# A nanobody at the helical face of a Prevotella monooxygenase

## The target surface

The surface covered by this nanobody is mostly helical, with a short loop and the edge of a strand, and it mixes charged side chains with aromatic and aliphatic ones. It belongs to an antibiotic biosynthesis monooxygenase from an unclassified Prevotella, of which the sequence shown may be a single domain. All structures and binding outcomes described here are computer predictions, not measurements.

Target sequence: MIRLNCFFTLADEEKKKAFVSLAQELVEKSRTDAGCIAYDILFSCTNPLAGMICETWQDQASLDLHAHAEHFTRLVPQIKALTVEGMKRDDFLF

Starting nanobody: EVQLQESGGGLVQAGGSLRLSCAASGSTFSTYSAGWYRQAPGKQREVVAVIRSDGSAAYVDSVKGRFTISRDNAKNTVYLQMNSLKPEDTAVYYCNVFDLRVDYIIEWGKGTLVTVSS

Modelled complex:
């Protein structure tokens, strides 16, 4: 299985509002992708403009297909554009 | 900059086969992943198959066992062998290349039409 932790920071509450709208759709649709075990977006309790997208995938094939899904290719570029400096992704095989 | 050109589309009867090709120019194709997508009339473009730079492939359930994605890095080409074609496979087929490290598509092809008659 593969775990992804994708950390991000947003510049202000206006950016967060736009981010959350796109992220809700991304989460809903990504949870239906084949091999998705877990998918959510969490905000830090000590910095409300910082957060993490957390994902767990059955295998590399499932993750590769997810990266090509319509909702990914449409939503992820817009989500990254709302962040201060993109996302820092840590990948874990287990 | 990468430019992509699909070929191999056409009209085929159900149960038949086609082989699509996607030629890339102007870049180091061997370091990128590649994918095939299709778009049926009135539907959104959907992923069909993907292949990593090392040749590892993944397929959506609807084409597993019928379609095979492959690549020839010396020719900067990705292929989609489509067997046991069904009318529901009728679509415009697109290829792309992308960099998995940044999770975005580098370039899209222009598409090639596949029509499967009953």
């Amino acid at each position: 299985m593969i775990r992804l932790n994708c950390f991000f920071t947003l510049a202000d509450e206006e950016k967060k509002k736009a981010f959350v709208s796109l992220a809700q759709e991304l989460v809903e649709k990504s949870r239906t992708d084949a091999g998705c075990i877990a998918y959510d977006i969490l905000f830090s309790c000590t910095n409300p403009l910082a957060g993490m997208i957390c994902e767990t995938w059955q295998d590399q094939a499932s993750l590769d297909l997810h990266a090509h899904a319509e909702h990914f290719t449409r939503l992820v570029p817009q989500i990254k554009a709302l962040t201060v400096e993109g996302m820092k992704r840590d990948d874990f095989l287990f | 900059e990468v430019q992509l050109q699909e070929s191999g589309g056409g009209l085929v009867q159900a149960g038949g086969s086609l082989r699509l090709s996607c030629a890339a120019s102007g870049s180091t194709f061997s370091t990128y992943s590649a994918g095939w997508y299709r778009q049926a009339p009135g539907k959104q473009r959907e992923v069909v198959a993907v292949i990593r730079s090392d040749g590892s492939a993944a397929y959506v359930d609807s084409v597993k066992g019928r379609f095979t994605i492959s690549r020839d890095n010396a020719k900067n080409t990705v292929y989609l062998q489509m067997n046991s074609l069904k009318p529901e496979d009728t679509a415009v087929y697109y290829c792309n290349v992308f960099d998995l490290r940044v999770d975005y598509i580098i370039e899209w092809g222009k598409g090639t039409l596949v029509t499967v008659s009953s």

Residues are numbered sequentially along each chain, not by an antibody scheme. Initially, the nanobody's framework and second binding loop (CDR2) lie against the target's Gln60 to Glu70, while CDR3 reaches the target's His68, Phe72, Thr73 and Arg89. Every change is made in the nanobody, and each variant is built on and compared with the reference, the best design up to that point.

## CDR2 and the target's Asp64

Changing Arg52 to Tyr in CDR2 is predicted to impair binding. The arginine lies against the target's Gln60 and Asp64 and forms a salt bridge with the latter. Tyrosine cannot supply that positive charge, which plausibly explains the loss, although the variant's placement is too uncertain for its contacts to be read. Arg52 stays.

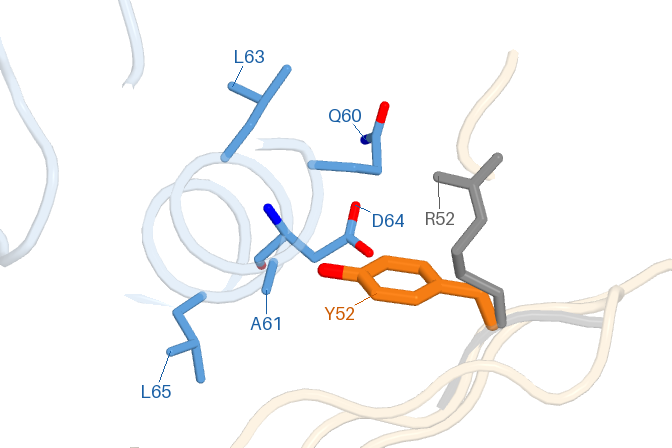
Arg52 to Tyr, overlaid on the earlier design's pose near Gln60 and Asp64, with the old side chain gray, the new one orange and target residues blue. Only one of the repeated predictions is pictured each time, with dashes for its possible hydrogen bonds; the text counts only contacts that most of the models share.

## CDR3 and CDR1 around the target's His68

With three CDR3 changes together, Phe98 to Tyr, Leu100 to Arg and Val102 to Thr, predicted binding is essentially unchanged. Tyr98 keeps phenylalanine's contact with the target's His68 and adds Ala67. Arg100 loses leucine's glancing contact with the target's Asp64 and Ala67, while Thr102 makes a backbone hydrogen bond to the target's Lys80, which valine only brushes. The effects may be small or may cancel, and none of the changes is kept.

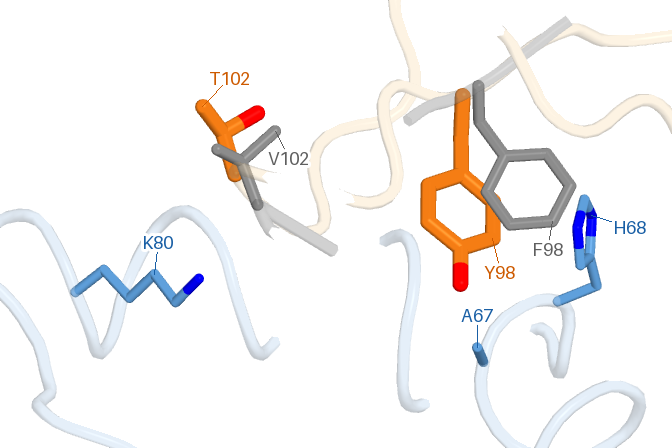
Phe98 to Tyr and Val102 to Thr, with the target's Ala67, His68 and Lys80.

Phe98 to Met, made alone, is predicted to improve binding. Where the aromatic ring rests only on the target's His68, methionine also reaches Ala67 and Phe72. A flexible, nonpolar chain probably follows this uneven surface better than a rigid ring. This variant becomes the reference.

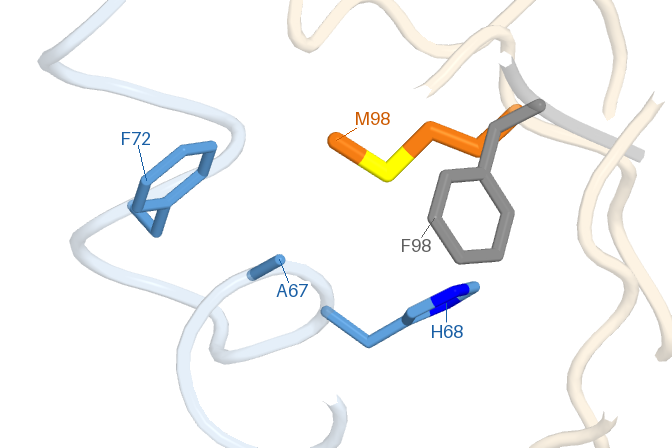
Phe98 to Met, beside the target's Ala67, His68 and Phe72.

The next variant combines Gly35 to Ser in CDR1 with Ile105 to Leu and Ile106 to Phe in CDR3, and is predicted to bind more tightly. Serine sits against the target's His68, which glycine hardly reaches. Position 105 stays on the target's Thr73, and neither residue at 106 holds a steady contact. Elsewhere, the nanobody's Tyr37 loses its hydrogen bond to the His68 side chain, and its Val50 leaves the target's Asp64 and Leu65. This comparison cannot divide the credit, and all three changes are carried forward.

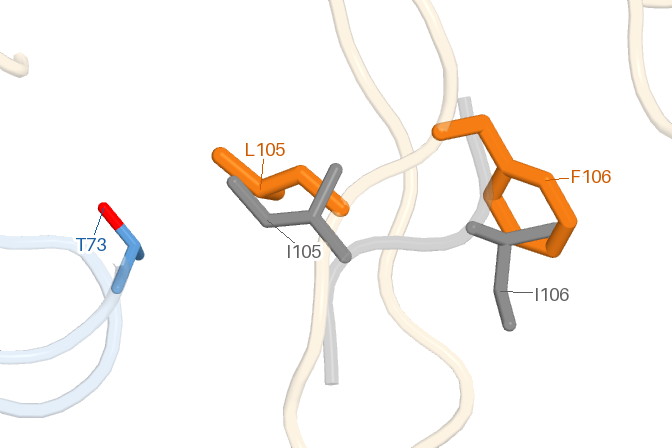
Ile105 to Leu and Ile106 to Phe, with the target's Thr73.

## CDR3 along the target's Phe72 to Lys80

Leu105 to Tyr is predicted to be very harmful. Both side chains rest on the target's Thr73, and the variant even gains contacts: the nanobody's Ser35 hydrogen-bonds to His68, and its Val50 returns to Asp64 and Leu65. The contacts therefore do not explain the loss, though a large ring with a polar tip may fit here less well than leucine. Leu105 is retained.

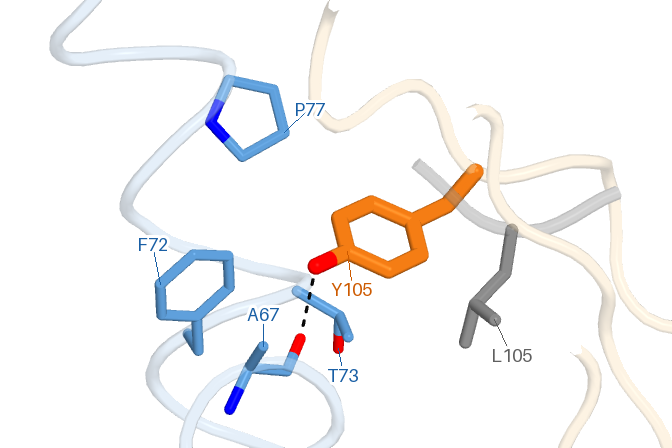
Leu105 to Tyr, among the target's Ala67, Phe72, Thr73 and Pro77.

Predicted binding is improved by Asp103 to Glu. In the reference, aspartate lies against the target's Phe72 and forms a salt bridge with Lys80. Glutamate preserves these interactions and pairs with the target's Arg89 as well. Its extra methylene group apparently lets the carboxylate reach both basic residues at once. The reference now carries Glu103.

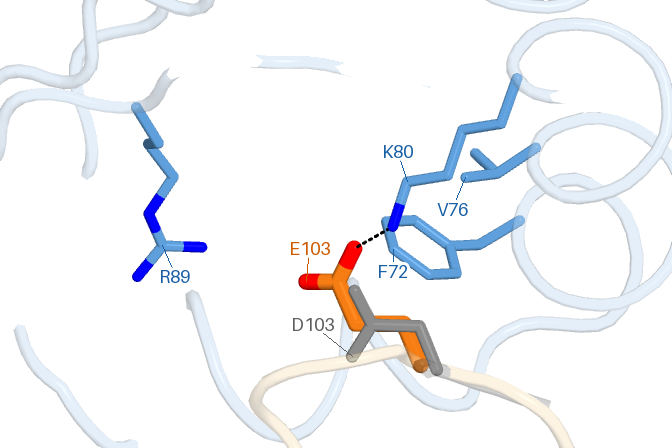
Asp103 to Glu, with the target's Phe72, Val76, Lys80 and Arg89.

At the neighbouring position, Tyr104 to Asn is predicted to be harmless, though no gain. Tyrosine leans on the target's Pro77, whereas the smaller asparagine only grazes it, suggesting that the ring's contact contributes little. The reference keeps tyrosine.

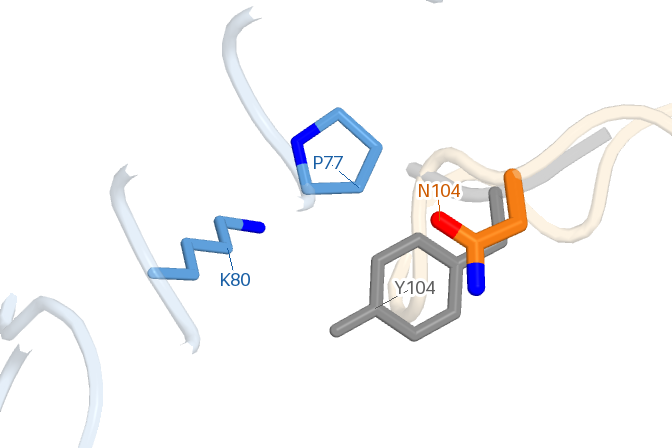
Tyr104 to Asn, near the target's Pro77 and Lys80.

## The flanking contacts at the target's His68, Thr73 and Pro77

Ser35 to Asn makes the nanobody far less likely to bind, by the model. Serine only skims the target's His68 in this reference, while asparagine presses against it and forms a hydrogen bond. The nanobody's Val47 also gains contact with the target's Leu65, but its Tyr37 loses the hydrogen bond to the His68 backbone. The larger side chain may shift the histidine out of its preferred position, so the change is dropped.

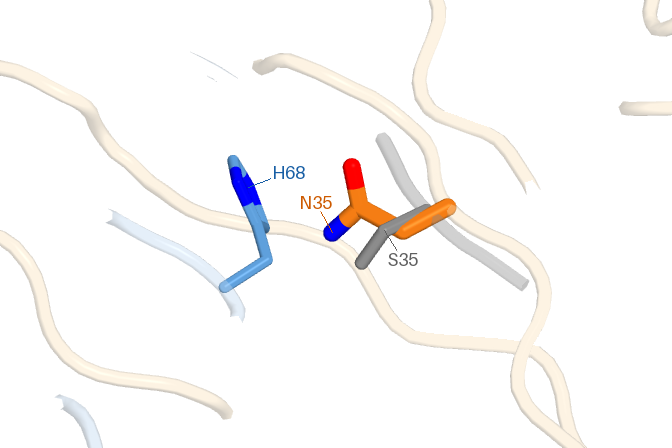
Ser35 to Asn, next to the target's His68.

Leu105 to Thr is predicted to impair binding severely. Contact with the target's Thr73 persists. The nanobody's Ser35 and Tyr37 gain hydrogen bonds to His68 and its Val47 meets Leu65, while its Arg52 leaves Gln60. These shifts offer no clear cause. Since both the smaller threonine and the larger tyrosine fare poorly, the site seems to prefer a medium-sized, wholly nonpolar side chain, and leucine remains.

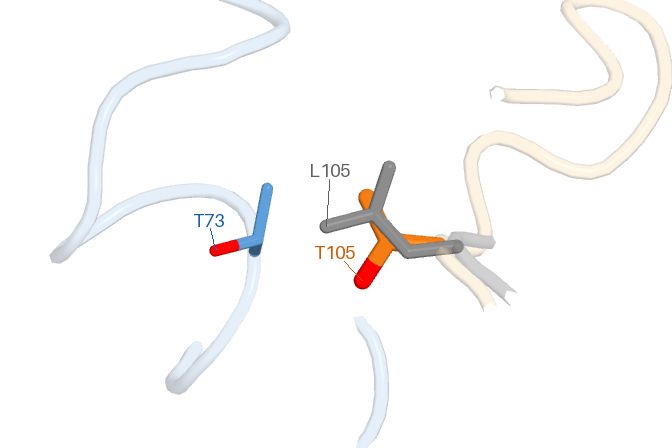
Leu105 to Thr, at the target's Thr73.

Tyr104 to Lys leaves predicted binding about where it was. Lysine gives up tyrosine's contact with the target's Pro77 and finds no lasting partner. As with asparagine, that contact appears dispensable, and the reference is unaltered.

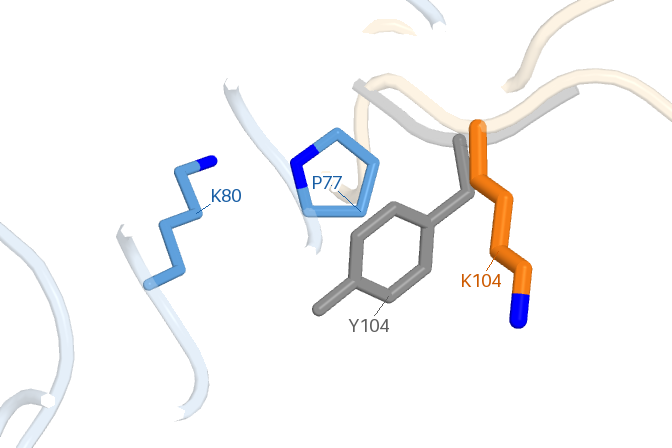
Tyr104 to Lys, with the target's Pro77 and Lys80.

Tyr104 to Glu is predicted to be helpful. Glutamate rests on the target's Pro77 just as tyrosine does, so the contacts alone do not account for the gain. Its negative charge may suit the nearby target Lys80, but no salt bridge appears, and the lack of a penalty for lysine makes this explanation tentative. Glu104 enters the reference.

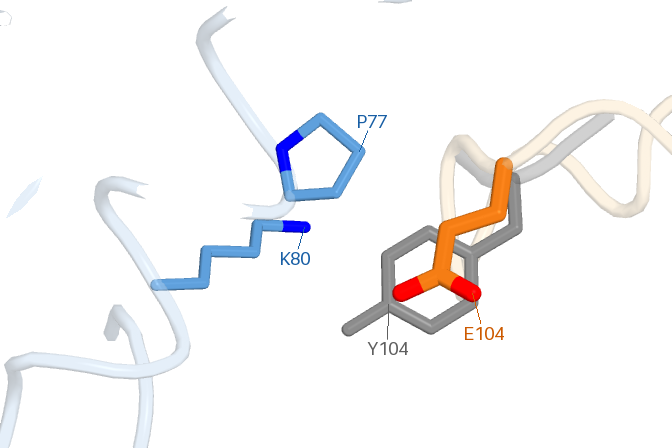
Tyr104 to Glu, alongside the target's Pro77 and Lys80.

## Across the interface, from CDR2 to CDR3

Val50 to Leu in CDR2 has no clear effect on predicted binding. Valine touches only the target's His68, and the longer leucine extends to Asp64 and Leu65. Meanwhile, the nanobody's Arg52 loses its close packing with Asp64, so one contact may simply replace another. Valine is kept.

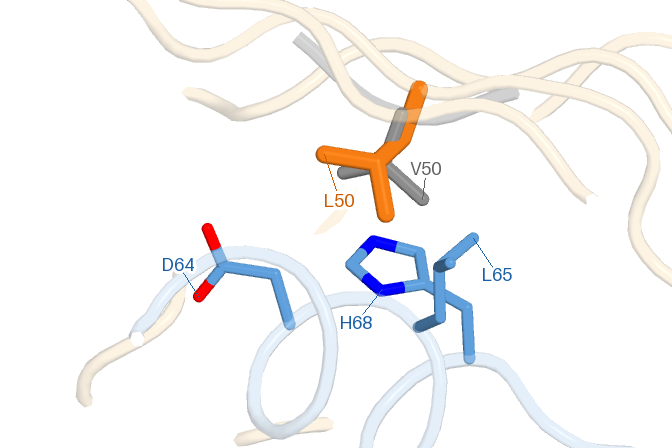
Val50 to Leu, facing the target's Asp64, Leu65 and His68.

A variant with Ser35 to Gly, Met98 to Ile and Glu103 to Asp is predicted to bind more weakly. Glycine all but loses serine's contact with the target's His68, while isoleucine touches it as methionine does. Aspartate holds the target's Phe72 and Lys80 but not Arg89. The nanobody's Tyr37 moves its hydrogen bond from the His68 backbone to the side chain, and its Val50 regains Asp64 and Leu65. No single cause can be assigned from this variant, which is set aside.

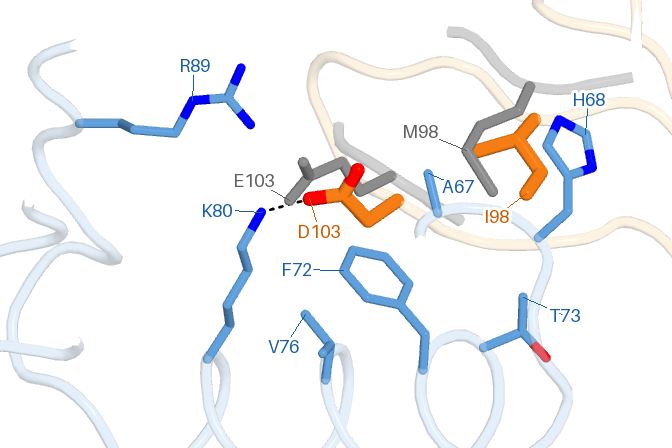
Glu103 to Asp and Met98 to Ile, with target residues including His68, Phe72, Lys80 and Arg89.

Glu103 to Asp on its own also reduces predicted binding. Again the target's Phe72 and Lys80 remain engaged while the salt bridge to Arg89 disappears. The charge is the same, so reach is the likely difference, and this change could be enough to explain the preceding result. Glutamate stays.

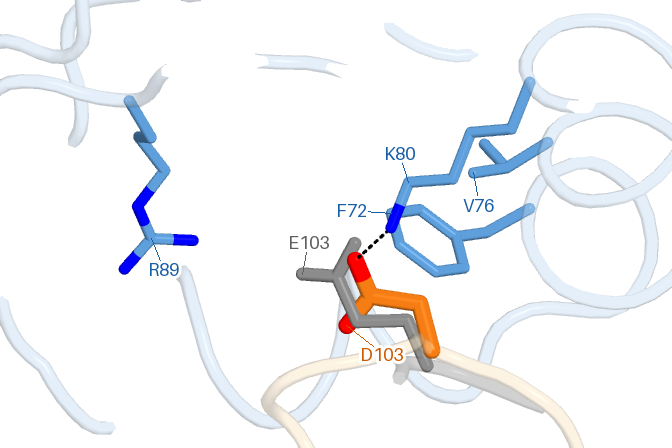
Glu103 to Asp, with the target's Phe72, Val76, Lys80 and Arg89.

With Phe106 to Ile, the nanobody is predicted to bind much more weakly. Neither side chain has a stable contact with the target, yet the nanobody's Glu104 comes away from Pro77 and its Leu105 from Thr73. Phenylalanine probably supports the CDR3 shape that presents these neighbours, and it may have contributed to the gain when it first arrived with Ser35 and Leu105. It is retained.

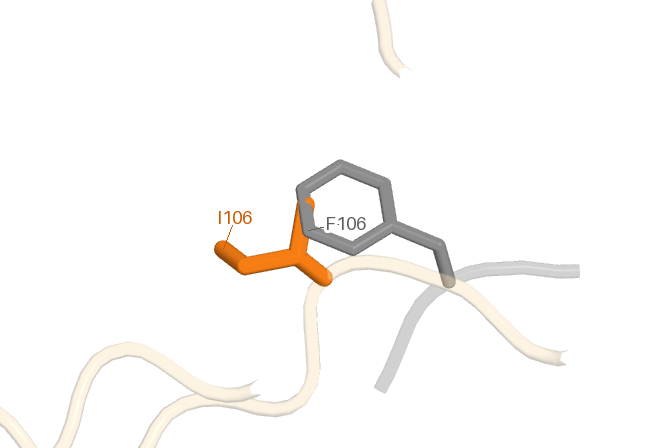
Phe106 to Ile, with no target residue near enough to be drawn.

Combining Ser35 to Ile, Leu100 to Phe and Arg101 to Tyr greatly reduces predicted binding. Isoleucine, like serine, contacts the target's His68. The aromatic residues at 100 and 101 lose the faint contacts their predecessors make with the target's His68 and Lys80, respectively, and the nanobody's Glu103 loses its salt bridge to Arg89. Crowding at 35 would agree with the asparagine result, but a disturbed CDR3 is also possible. None of these changes is adopted.

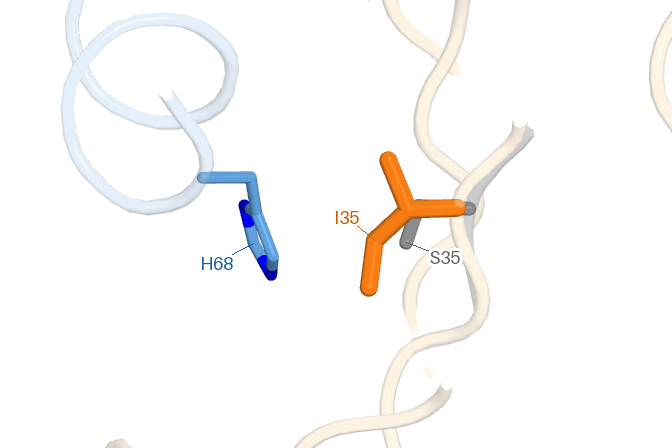
Ser35 to Ile, beside the target's His68.

## The resulting interface

The best design overall carries Ser35, Met98, Glu103, Glu104, Leu105 and Phe106 in place of the starting residues. It is predicted to bind far more tightly than the starting nanobody, with a confidently modelled interface.

Final nanobody: EVQLQESGGGLVQAGGSLRLSCAASGSTFSTYSASWYRQAPGKQREVVAVIRSDGSAAYVDSVKGRFTISRDNAKNTVYLQMNSLKPEDTAVYYCNVMDLRVEELFEWGKGTLVTVSS

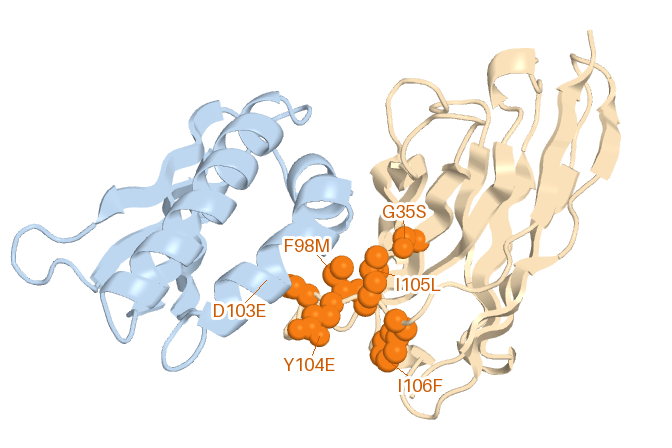
The whole final complex, with the target pale blue, the nanobody pale orange and the side chains that differ from the start as orange spheres.

The predictions favor a binder that closely surrounds the target's His68. Here the nanobody's Ser33 hydrogen-bonds to that residue and Tyr37 to its backbone, while Ser35, Val47, Val50 and Met98 pack around it. Position 35 appears to need a small side chain, and flexible methionine is preferred to phenylalanine at 98.

Complementary charges are favored on either side: arginine at 52 for the target's Asp64, and glutamate at 103, long enough to join the target's Lys80 and Arg89 while lying on Phe72. Position 104, over the target's Pro77, is tolerant but does best with glutamate. Leucine at 105 suits the target's Thr73, with phenylalanine at 106 apparently supporting the loop.

The predictions argue against tyrosine at 52, asparagine and perhaps other larger residues at 35, the shorter aspartate at 103, tyrosine or threonine at 105, and isoleucine at 106. They also caution against judging a change by added contacts alone, since several variants that gain hydrogen bonds to the target's His68 are predicted to bind much more weakly.